# A minibinder for a hemerythrin-like protein

The target was a hemerythrin-like domain-containing protein from Gammaproteobacteria, possibly represented here by a single domain.

Target sequence: MTTIDDLHSQNHEILELSRVLNYLISDRLICDTCTAKDVFFAYMDSARKHLEQEDREIYAPLLTKGDKNCRQVADRFMSGSREIKRMIDHHMKRWTRPGRQELRIADHDGFISETQELTRLMEDRIVDEAEKLYPMIRKLTGNEIRAH

Starting binder sequence: MEEFIELIKNGKDLSDYEAVKELFKNADDELFKAVAKAVEGSEDPYGLLKFIVEAAVYEKLIAESEEEKEKIDEIQKKFVFAFIDVLRELDKQ

The predicted pose of the binder on its target:
Amino acid sequence: MTTIDDLHSQNHEILELSRVLNYLISDRLICDTCTAKDVFFAYMDSARKHLEQEDREIYAPLLTKGDKNCRQVADRFMSGSREIKRMIDHHMKRWTRPGRQELRIADHDGFISETQELTRLMEDRIVDEAEKLYPMIRKLTGNEIRAH
Amino acid sequence: MEEFIELIKNGKDLSDYEAVKELFKNADDELFKAVAKAVEGSEDPYGLLKFIVEAAVYEKLIAESEEEKEKIDEIQKKFVFAFIDVLRELDKQ
């Protein structure tokens, strides 16, 4: 059973991982550490899993019980989810070795810039979830979101 | 990083640096408690994070064996994830 409180907890973790990640990659010596690698993969995994869980479990109330505005919001957030997941996949292909938890950073400035862009977009989505998406869902279902 | 290196070279705050070195030797449950106490008492938790992460990078650079370097890497990782966990718990309050 997914709750709005669980989703907020995931978002808090993603935000803290994001702040730590952006610090760790900012200096080449720190970026080359095992810690930076592990935080990078933890962030990408947490962000992707959060979006995948939302895609499976939270939009049904908006699509079945909501008015036209609720359905339009659901469509917008689902589209945004697909876009961020696509960006995560592209980022992973570019900066990691296939099938391994290893970073491959030939262009450190490019890695920083692209990582910051992705984390910023995810942070913006987290704000939008808290301010728009979750309040609409909570109004329809309360804290506990029925999967079906 | 340059400010951190200067502190080490000049020996200022050696008591703080020696406490950080002790954390790298004795990690685990004591680490989480130490991190929680330090974060709750700190006006700048991310400054603390930077200090400890950079201390570990420096210790790794001067380490004499691969075994010592691996131990430093493991402790740095444990500290950073403990730091994330502490901040997450504080946000619930």
């Amino acid at each position: 059973m997914t709750t709005i409180d669980d989703l907020h907890s995931q978002n808090h973790e993603i935000l803290e991982l994001s702040r730590v990640l952006n610090y760790l990659i900012s200096d080449r010596l720190i970026c080359d550490t095992c810690t930076a690698k592990d935080v990078f993969f933890a962030y990408m995994d947490s962000a992707r899993k959060h979006l995948e869980q939302e895609d499976r479990e939270i939009y049904a109330p908006l699509l079945t019980k909501g008015d036209k505005n609720c359905r339009q919001v659901a469509d917008r957030f689902m589209s945004g989810s697909r876009e961020i997941k696509r960006m995560i996949d592209h980022h992973m292909k570019r900066w990691t070795r296939p099938g391994r938890q290893e970073l491959r950073i030939a262009d450190h400035d490019g890695f920083i810039s692209e990582t910051q862009e992705l984390t910023r977009l995810m942070e913006d989505r987290i704000v939008d979830e808290a301010e728009k998406l979750y309040p609409m869902i909570r109004k329809l279902t309360g804290n506990e979101i029925r999967a079906h | 990083m340059e400010e951190f290196i200067e502190l080490i070279k000049n020996g200022k705050d050696l008591s703080d640096y020696e406490a950080v070195k002790e954390l790298f030797k004795n990690a685990d449950d004591e680490l989480f408690k130490a991190v929680a106490k330090a974060v709750e008492g700190s006006e700048d938790p991310y400054g603390l994070l930077k200090f400890i992460v950079e201390a570990a990078v420096y210790e790794k650079l001067i380490a004499e064996s691969e075994e010592e370097k691996e131990k430093i890497d493991e402790i740095q990782k444990k500290f950073v994830f403990a730091f994330i966990d502490v901040l997450r718990e504080l946000d619930k309050q």

All structures and outcomes below came from computation, and no affinity was measured.

## The contacts at target Tyr23, His12 and Asp38

The first candidate carried Lys50Met+Phe81Val and ranked far lower than the starting design. In the original binder, Lys50 on helix 4 lay against the target's Tyr23, while Phe81 on helix 5 covered target Asp38, Val39 and Ala42. The mutant could not be placed reliably on the target. Methionine removed a charge and valine removed most of a broad hydrophobic surface, but the two losses could not be weighed separately.

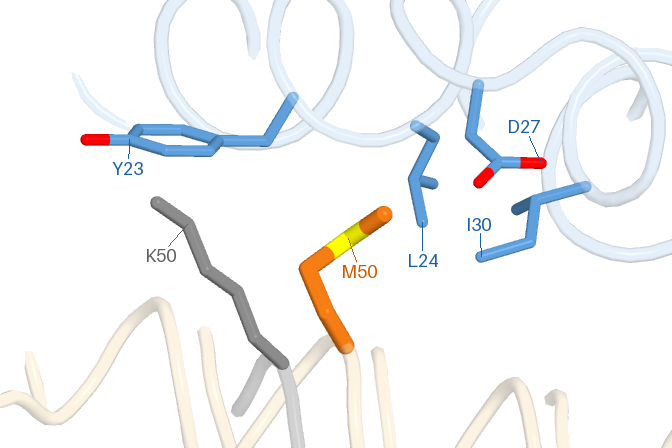
Lys50Met near target Tyr23, Leu24, Asp27 and Ile30, with the old side chain in gray, the new one in orange and target residues in blue. Dashes in these pictures mark polar contacts in a single prediction; the text goes by what most predictions agree on, which may be fewer bonds.

Asp91Ser, in the binder's terminal loop, was computed to be strongly unfavorable. Asp91 had rested on target His12, close to the like charge of target Glu16. Serine might have been expected to relieve that repulsion, yet no dependable complex emerged. The His12 contact may have mattered more than the repulsion, although the contacts alone did not explain so large a drop.

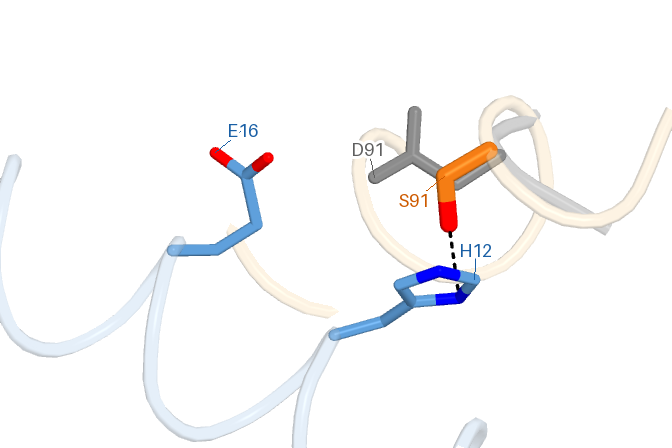
Asp91Ser beside target His12 and Glu16.

With Leu49Val+Lys77Gln, predicted affinity was much lower. Leu49 on helix 4 had touched target Val20 and Tyr23. Lys77 on helix 5 had packed against target Asp38, formed a salt bridge with it, and made a backbone hydrogen bond to target Thr35. The mutant's position on the target was uncertain. Valine has less reach than leucine and glutamine cannot form a salt bridge, so either mutation could have been responsible.

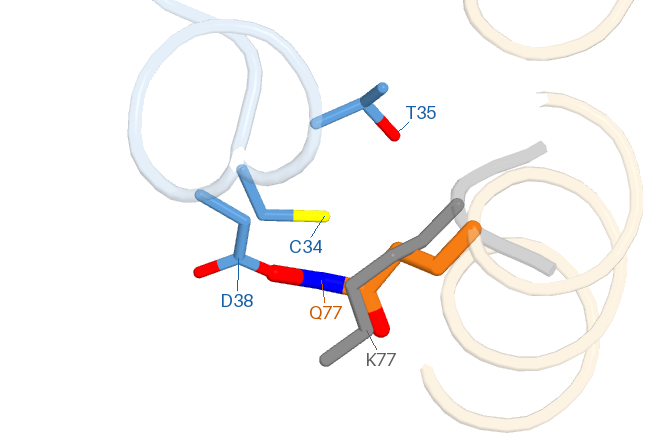
Lys77Gln with target Cys34, Thr35 and Asp38.

## The surface around target Val20

Leu49Phe, made in the still unchanged starting design, weakened the modelled interaction. Where leucine had met target Val20 and Tyr23, the ring met Tyr23 and Leu24. Binder Val53 lost its contacts with those same two residues, and binder Tyr46 lost its hydrogen bond to target Glu16. Binder Glu54 also came near the like charge of target Asp27, while binder Gln76 gained a contact with target Thr33. In this setting the larger side chain seemed to displace its neighbors more than it added to their packing.

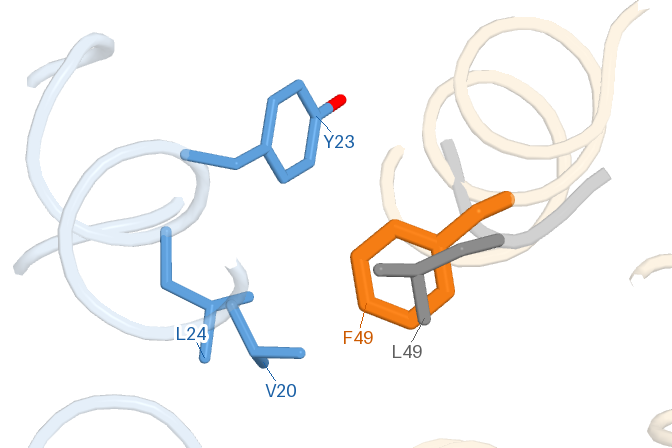
Leu49Phe among target Val20, Tyr23 and Leu24.

The predicted effect of Leu49Lys was strongly negative. Leucine's contacts with target Val20 and Tyr23 gave way to a model with no trustworthy binding arrangement. A charged amine is costly to bury against nonpolar side chains, which probably made lysine a poor match for this patch.

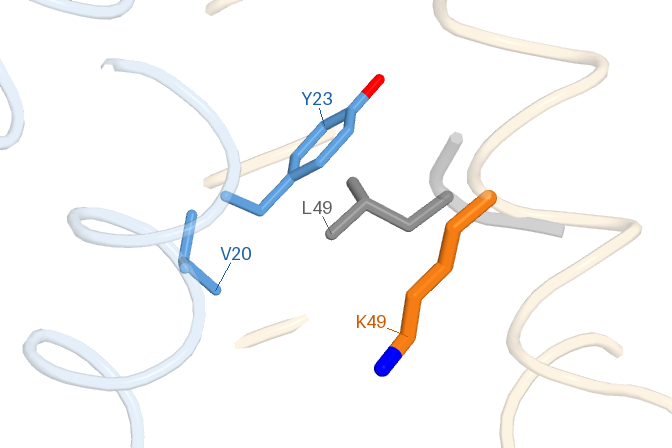
Leu49Lys, laid onto the earlier design's pose, with target Val20 and Tyr23.

Tyr46Phe+Arg88Lys ranked higher than the starting design and became the running best. On helix 4, Tyr46 had hydrogen-bonded to target Glu16 and leaned on target Arg19. Phenylalanine, lacking the hydroxyl, gave up the bond but kept Arg19 and reached target Val20. On helix 5, Lys88 preserved both the packing and the salt bridge that arginine had made with target Glu13. The visible change suggested a useful trade of a polar contact for a nonpolar one, but neither mutation was tested alone. Both were carried forward.

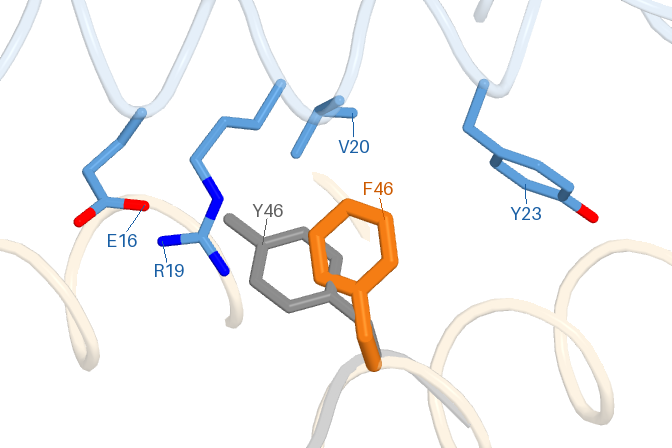
Tyr46Phe with target Glu16, Arg19, Val20 and Tyr23.

Lys50Leu gave a much lower predicted affinity than the new running best. Leucine lay against target Tyr23 just as lysine had, and binder Phe83 gained a contact with target Val20, so the contacts offered no explanation. Lysine's charge may have suited a site near the acidic target Asp27. That reading would also fit the earlier candidate containing Met50, but it remained an inference.

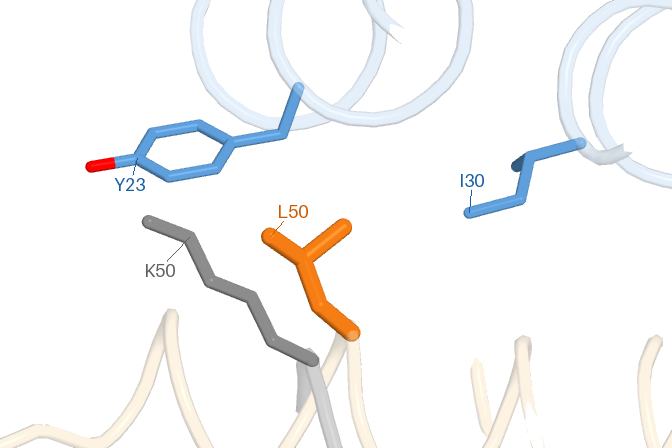
Lys50Leu beside target Tyr23 and Ile30.

## The target's Ile30 to Ala42 stretch

Phe81Trp was computed to be unfavorable. Tryptophan retained phenylalanine's contacts with target Asp38, Val39 and Ala42 and extended to target Leu17. Elsewhere, binder Asp73 met target Cys34 and binder Phe83 met target Val20. However, binder Lys77 lost its packing on target Asp38 and its backbone hydrogen bond to target Thr35. The larger ring may have shifted helix 5 enough to loosen those contacts.

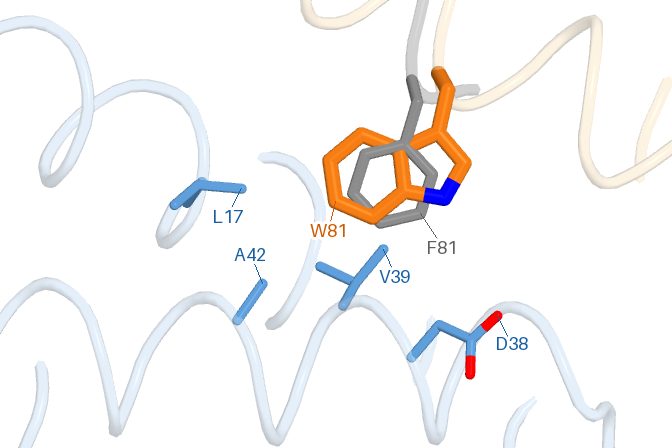
Phe81Trp with target Leu17, Asp38, Val39 and Ala42.

The modelled interaction got weaker with Leu49Ala+Glu54Arg, both on helix 4. Leu49 had touched target Val20, whereas alanine made no lasting contact. Glu54 had hydrogen-bonded to target Tyr23 and packed against target Ile30. Arginine kept Ile30 but exchanged the hydrogen bond for packing and a salt bridge with target Asp27.

Binder Lys50 also reached Asp27, binder Phe83 reached Val20, and binder Lys88 traded its salt bridge with target Glu13 for a backbone hydrogen bond to target His12. The new charge pair evidently did not offset the losses, although the cost could not be assigned to one mutation.

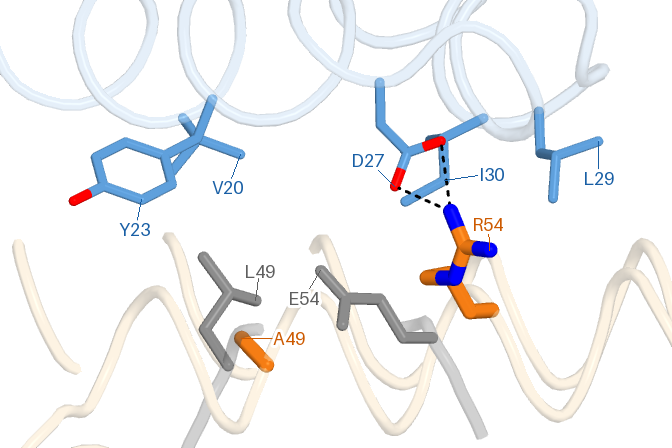
Leu49Ala+Glu54Arg with target Val20, Tyr23, Asp27, Leu29 and Ile30.

Glu54Asp+Val57Met, also on helix 4, ranked lower than the running best. Aspartate kept the negative charge but, being shorter, lost the hydrogen bond to target Tyr23 and only grazed target Ile30. Methionine settled against target Leu29 and Thr33, which valine had merely brushed. Binder Phe83 again met target Val20, but binder Val53 left target Leu24 and binder Lys77 lost its backbone bond to target Thr35. Both replacements of Glu54 thus removed the Tyr23 bond, hinting at its value, though each came with a second mutation.

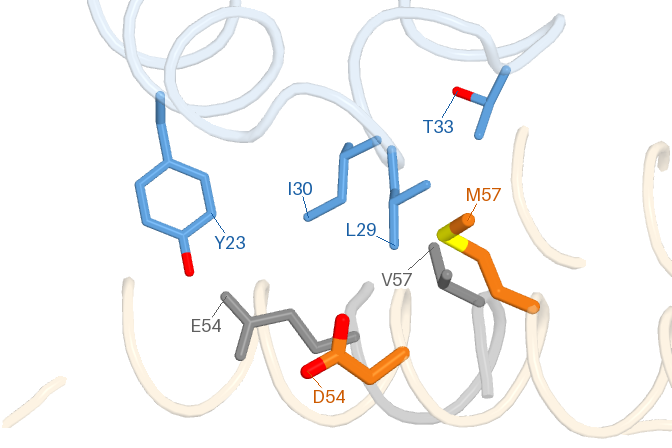
Glu54Asp+Val57Met with target Tyr23, Leu29, Ile30 and Thr33.

For Lys77Asp, the predicted effect was strongly negative. Aspartate kept the backbone bond to target Thr35, added another hydrogen bond to it, and still touched target Asp38. The salt bridge, however, became a close approach of two negative charges. Binder Gln76 lost its own hydrogen bond to Thr35, and new contacts from binder Asp73 to target Cys34 and binder Phe83 to target Val20 did not compensate. Together with the Gln77 candidate, this suggested that Asp38 was best faced by a positive charge.

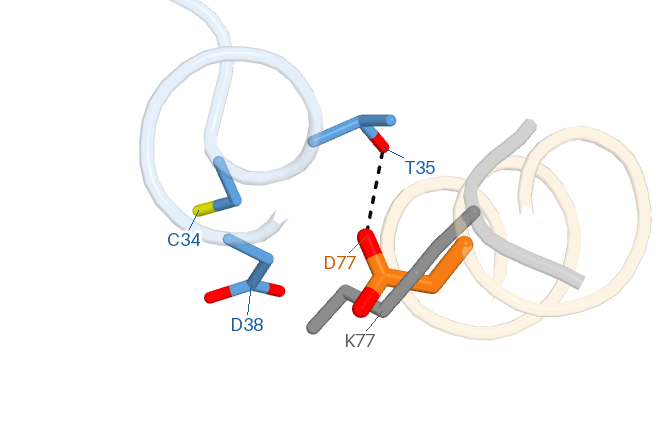
Lys77Asp with target Cys34, Thr35 and Asp38.

## Along the target's Glu13 to Tyr23 helix

Phe46Glu ranked far lower than the running best. Phe46 had lain across target Arg19 and Val20, and without it the binder had no well-defined placement. Glutamate could in principle have paired with Arg19, but it removed the ring and brought a negative charge toward target Glu16. The site appeared to prefer an aromatic surface, which tyrosine and phenylalanine both supplied.

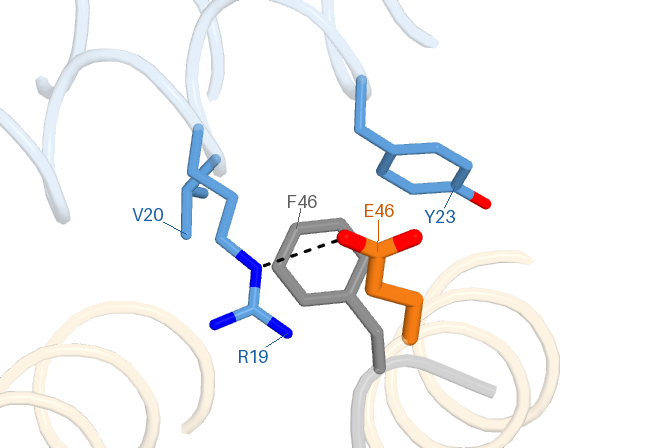
Phe46Glu near target Arg19, Val20 and Tyr23.

Leu49Phe, now made alongside Phe46 and Lys88, raised predicted affinity and was kept in the running best. In this background leucine had touched only target Val20, whereas phenylalanine spanned Val20 and Tyr23. Binder Leu87 gained a backbone hydrogen bond to target His12, and binder Asp91 was no longer close to target Glu16. Binder Val53 lost target Leu24, and binder Lys88 lost its salt bridge with target Glu13.

The same mutation had been unfavorable in the starting design. This time the ring stayed on Val20 and left Val53 against Tyr23. Perhaps Phe46, with no hydrogen bond to maintain, let helix 4 accommodate it, although a contribution from Lys88 could not be excluded.

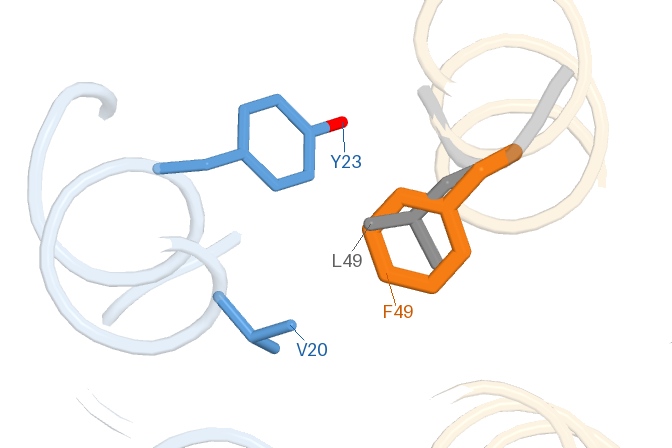
Leu49Phe with target Val20 and Tyr23.

Ile84Val+Lys88Asp, both on helix 5, was computed to be unfavorable. Valine touched target Leu17 and Val20, as isoleucine had. Lys88 had packed against target Glu13 and made a backbone hydrogen bond to target His12, whereas aspartate kept the packing and bonded to the Glu13 backbone instead. Helix 4 changed too: Phe49 gained target Leu24, Val53 moved from target Tyr23 to Ile30, and Glu54 lost both Tyr23 and Ile30 while approaching the like charge of target Asp27.

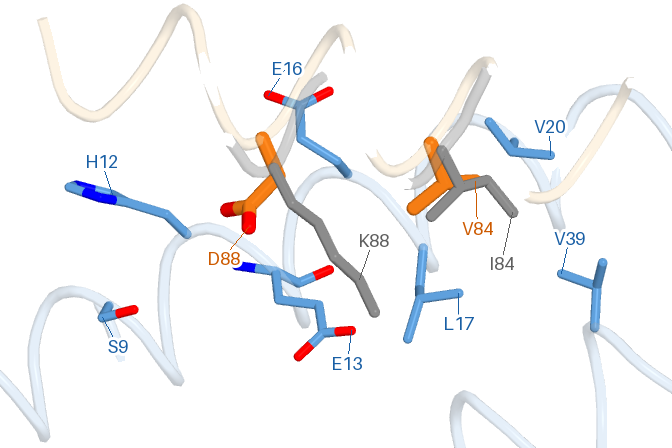
Ile84Val+Lys88Asp with target Ser9, His12, Glu13, Glu16, Leu17, Val20 and Val39.

Ile84Val alone made the modelled interaction much weaker. Valine again retained target Leu17 and Val20, while binder Val53 replaced binder Glu54 against target Ile30 and binder Asp91 returned to the vicinity of target Glu16. These modest shifts hardly accounted for the drop, but isoleucine's extra carbon may have filled the hydrophobic site more snugly. Since the double mutant had suffered less, Asp88 seemed to soften the loss in the presence of Val84.

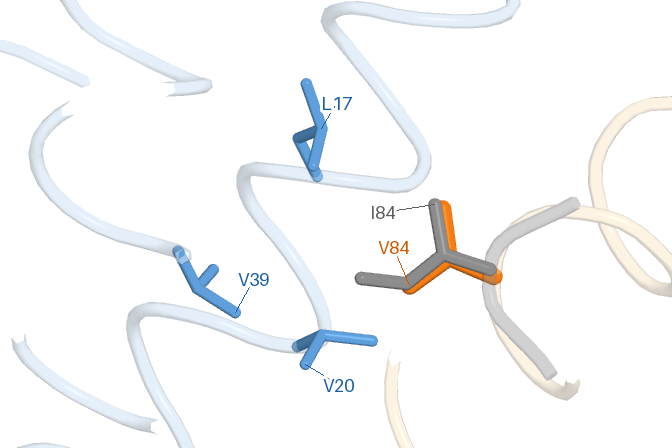
Ile84Val with target Leu17, Val20 and Val39.

## What the target favored in a binder

The best design overall combined Tyr46Phe+Leu49Phe+Arg88Lys. It ranked far higher than the starting design, and its interface was predicted with confidence.

Final binder sequence: MEEFIELIKNGKDLSDYEAVKELFKNADDELFKAVAKAVEGSEDPFGLFKFIVEAAVYEKLIAESEEEKEKIDEIQKKFVFAFIDVLKELDKQ

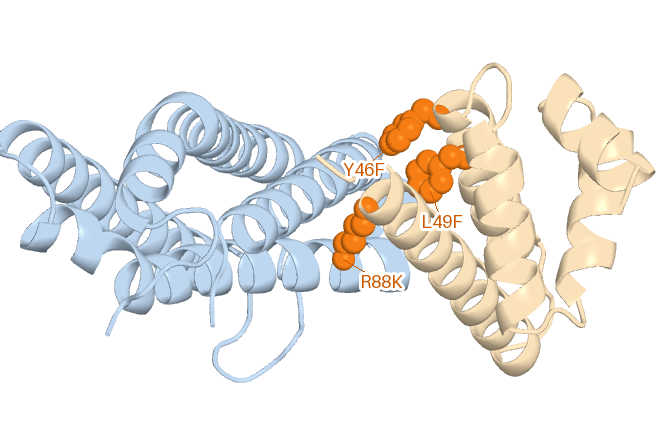
The final complex, with the target in pale blue, the binder in pale orange and side chains that differ from the start as orange spheres.

The predictions favored closely fitted nonpolar side chains on binder helices 4 and 5. Phe46 lay on target Arg19, Phe49 on target Val20 and Tyr23, Ile84 on target Leu17 and Val20, and Phe81 on target Asp38, Val39 and Ala42. Size mattered in both directions, since Val84 was apparently too small and Trp81 too large. Phenylalanine at 49 was favored only in the background containing Phe46 and Lys88.

Among the polar positions, the predictions favored Lys77 opposite target Asp38, Lys50 on target Tyr23 and Asp91 beside target His12. More tentatively, they favored Glu54, long enough to hydrogen-bond to Tyr23. Lys88 was retained near target His12 and Glu13, but the final design did without its salt bridge.

The changes to avoid, by these predictions, were glutamate at 46, lysine at 49, a negative charge facing target Asp38, leucine in place of Lys50 and serine in place of Asp91. New contacts were seldom computed to help when they came at the expense of the binder's existing hold on target Tyr23 or Thr35.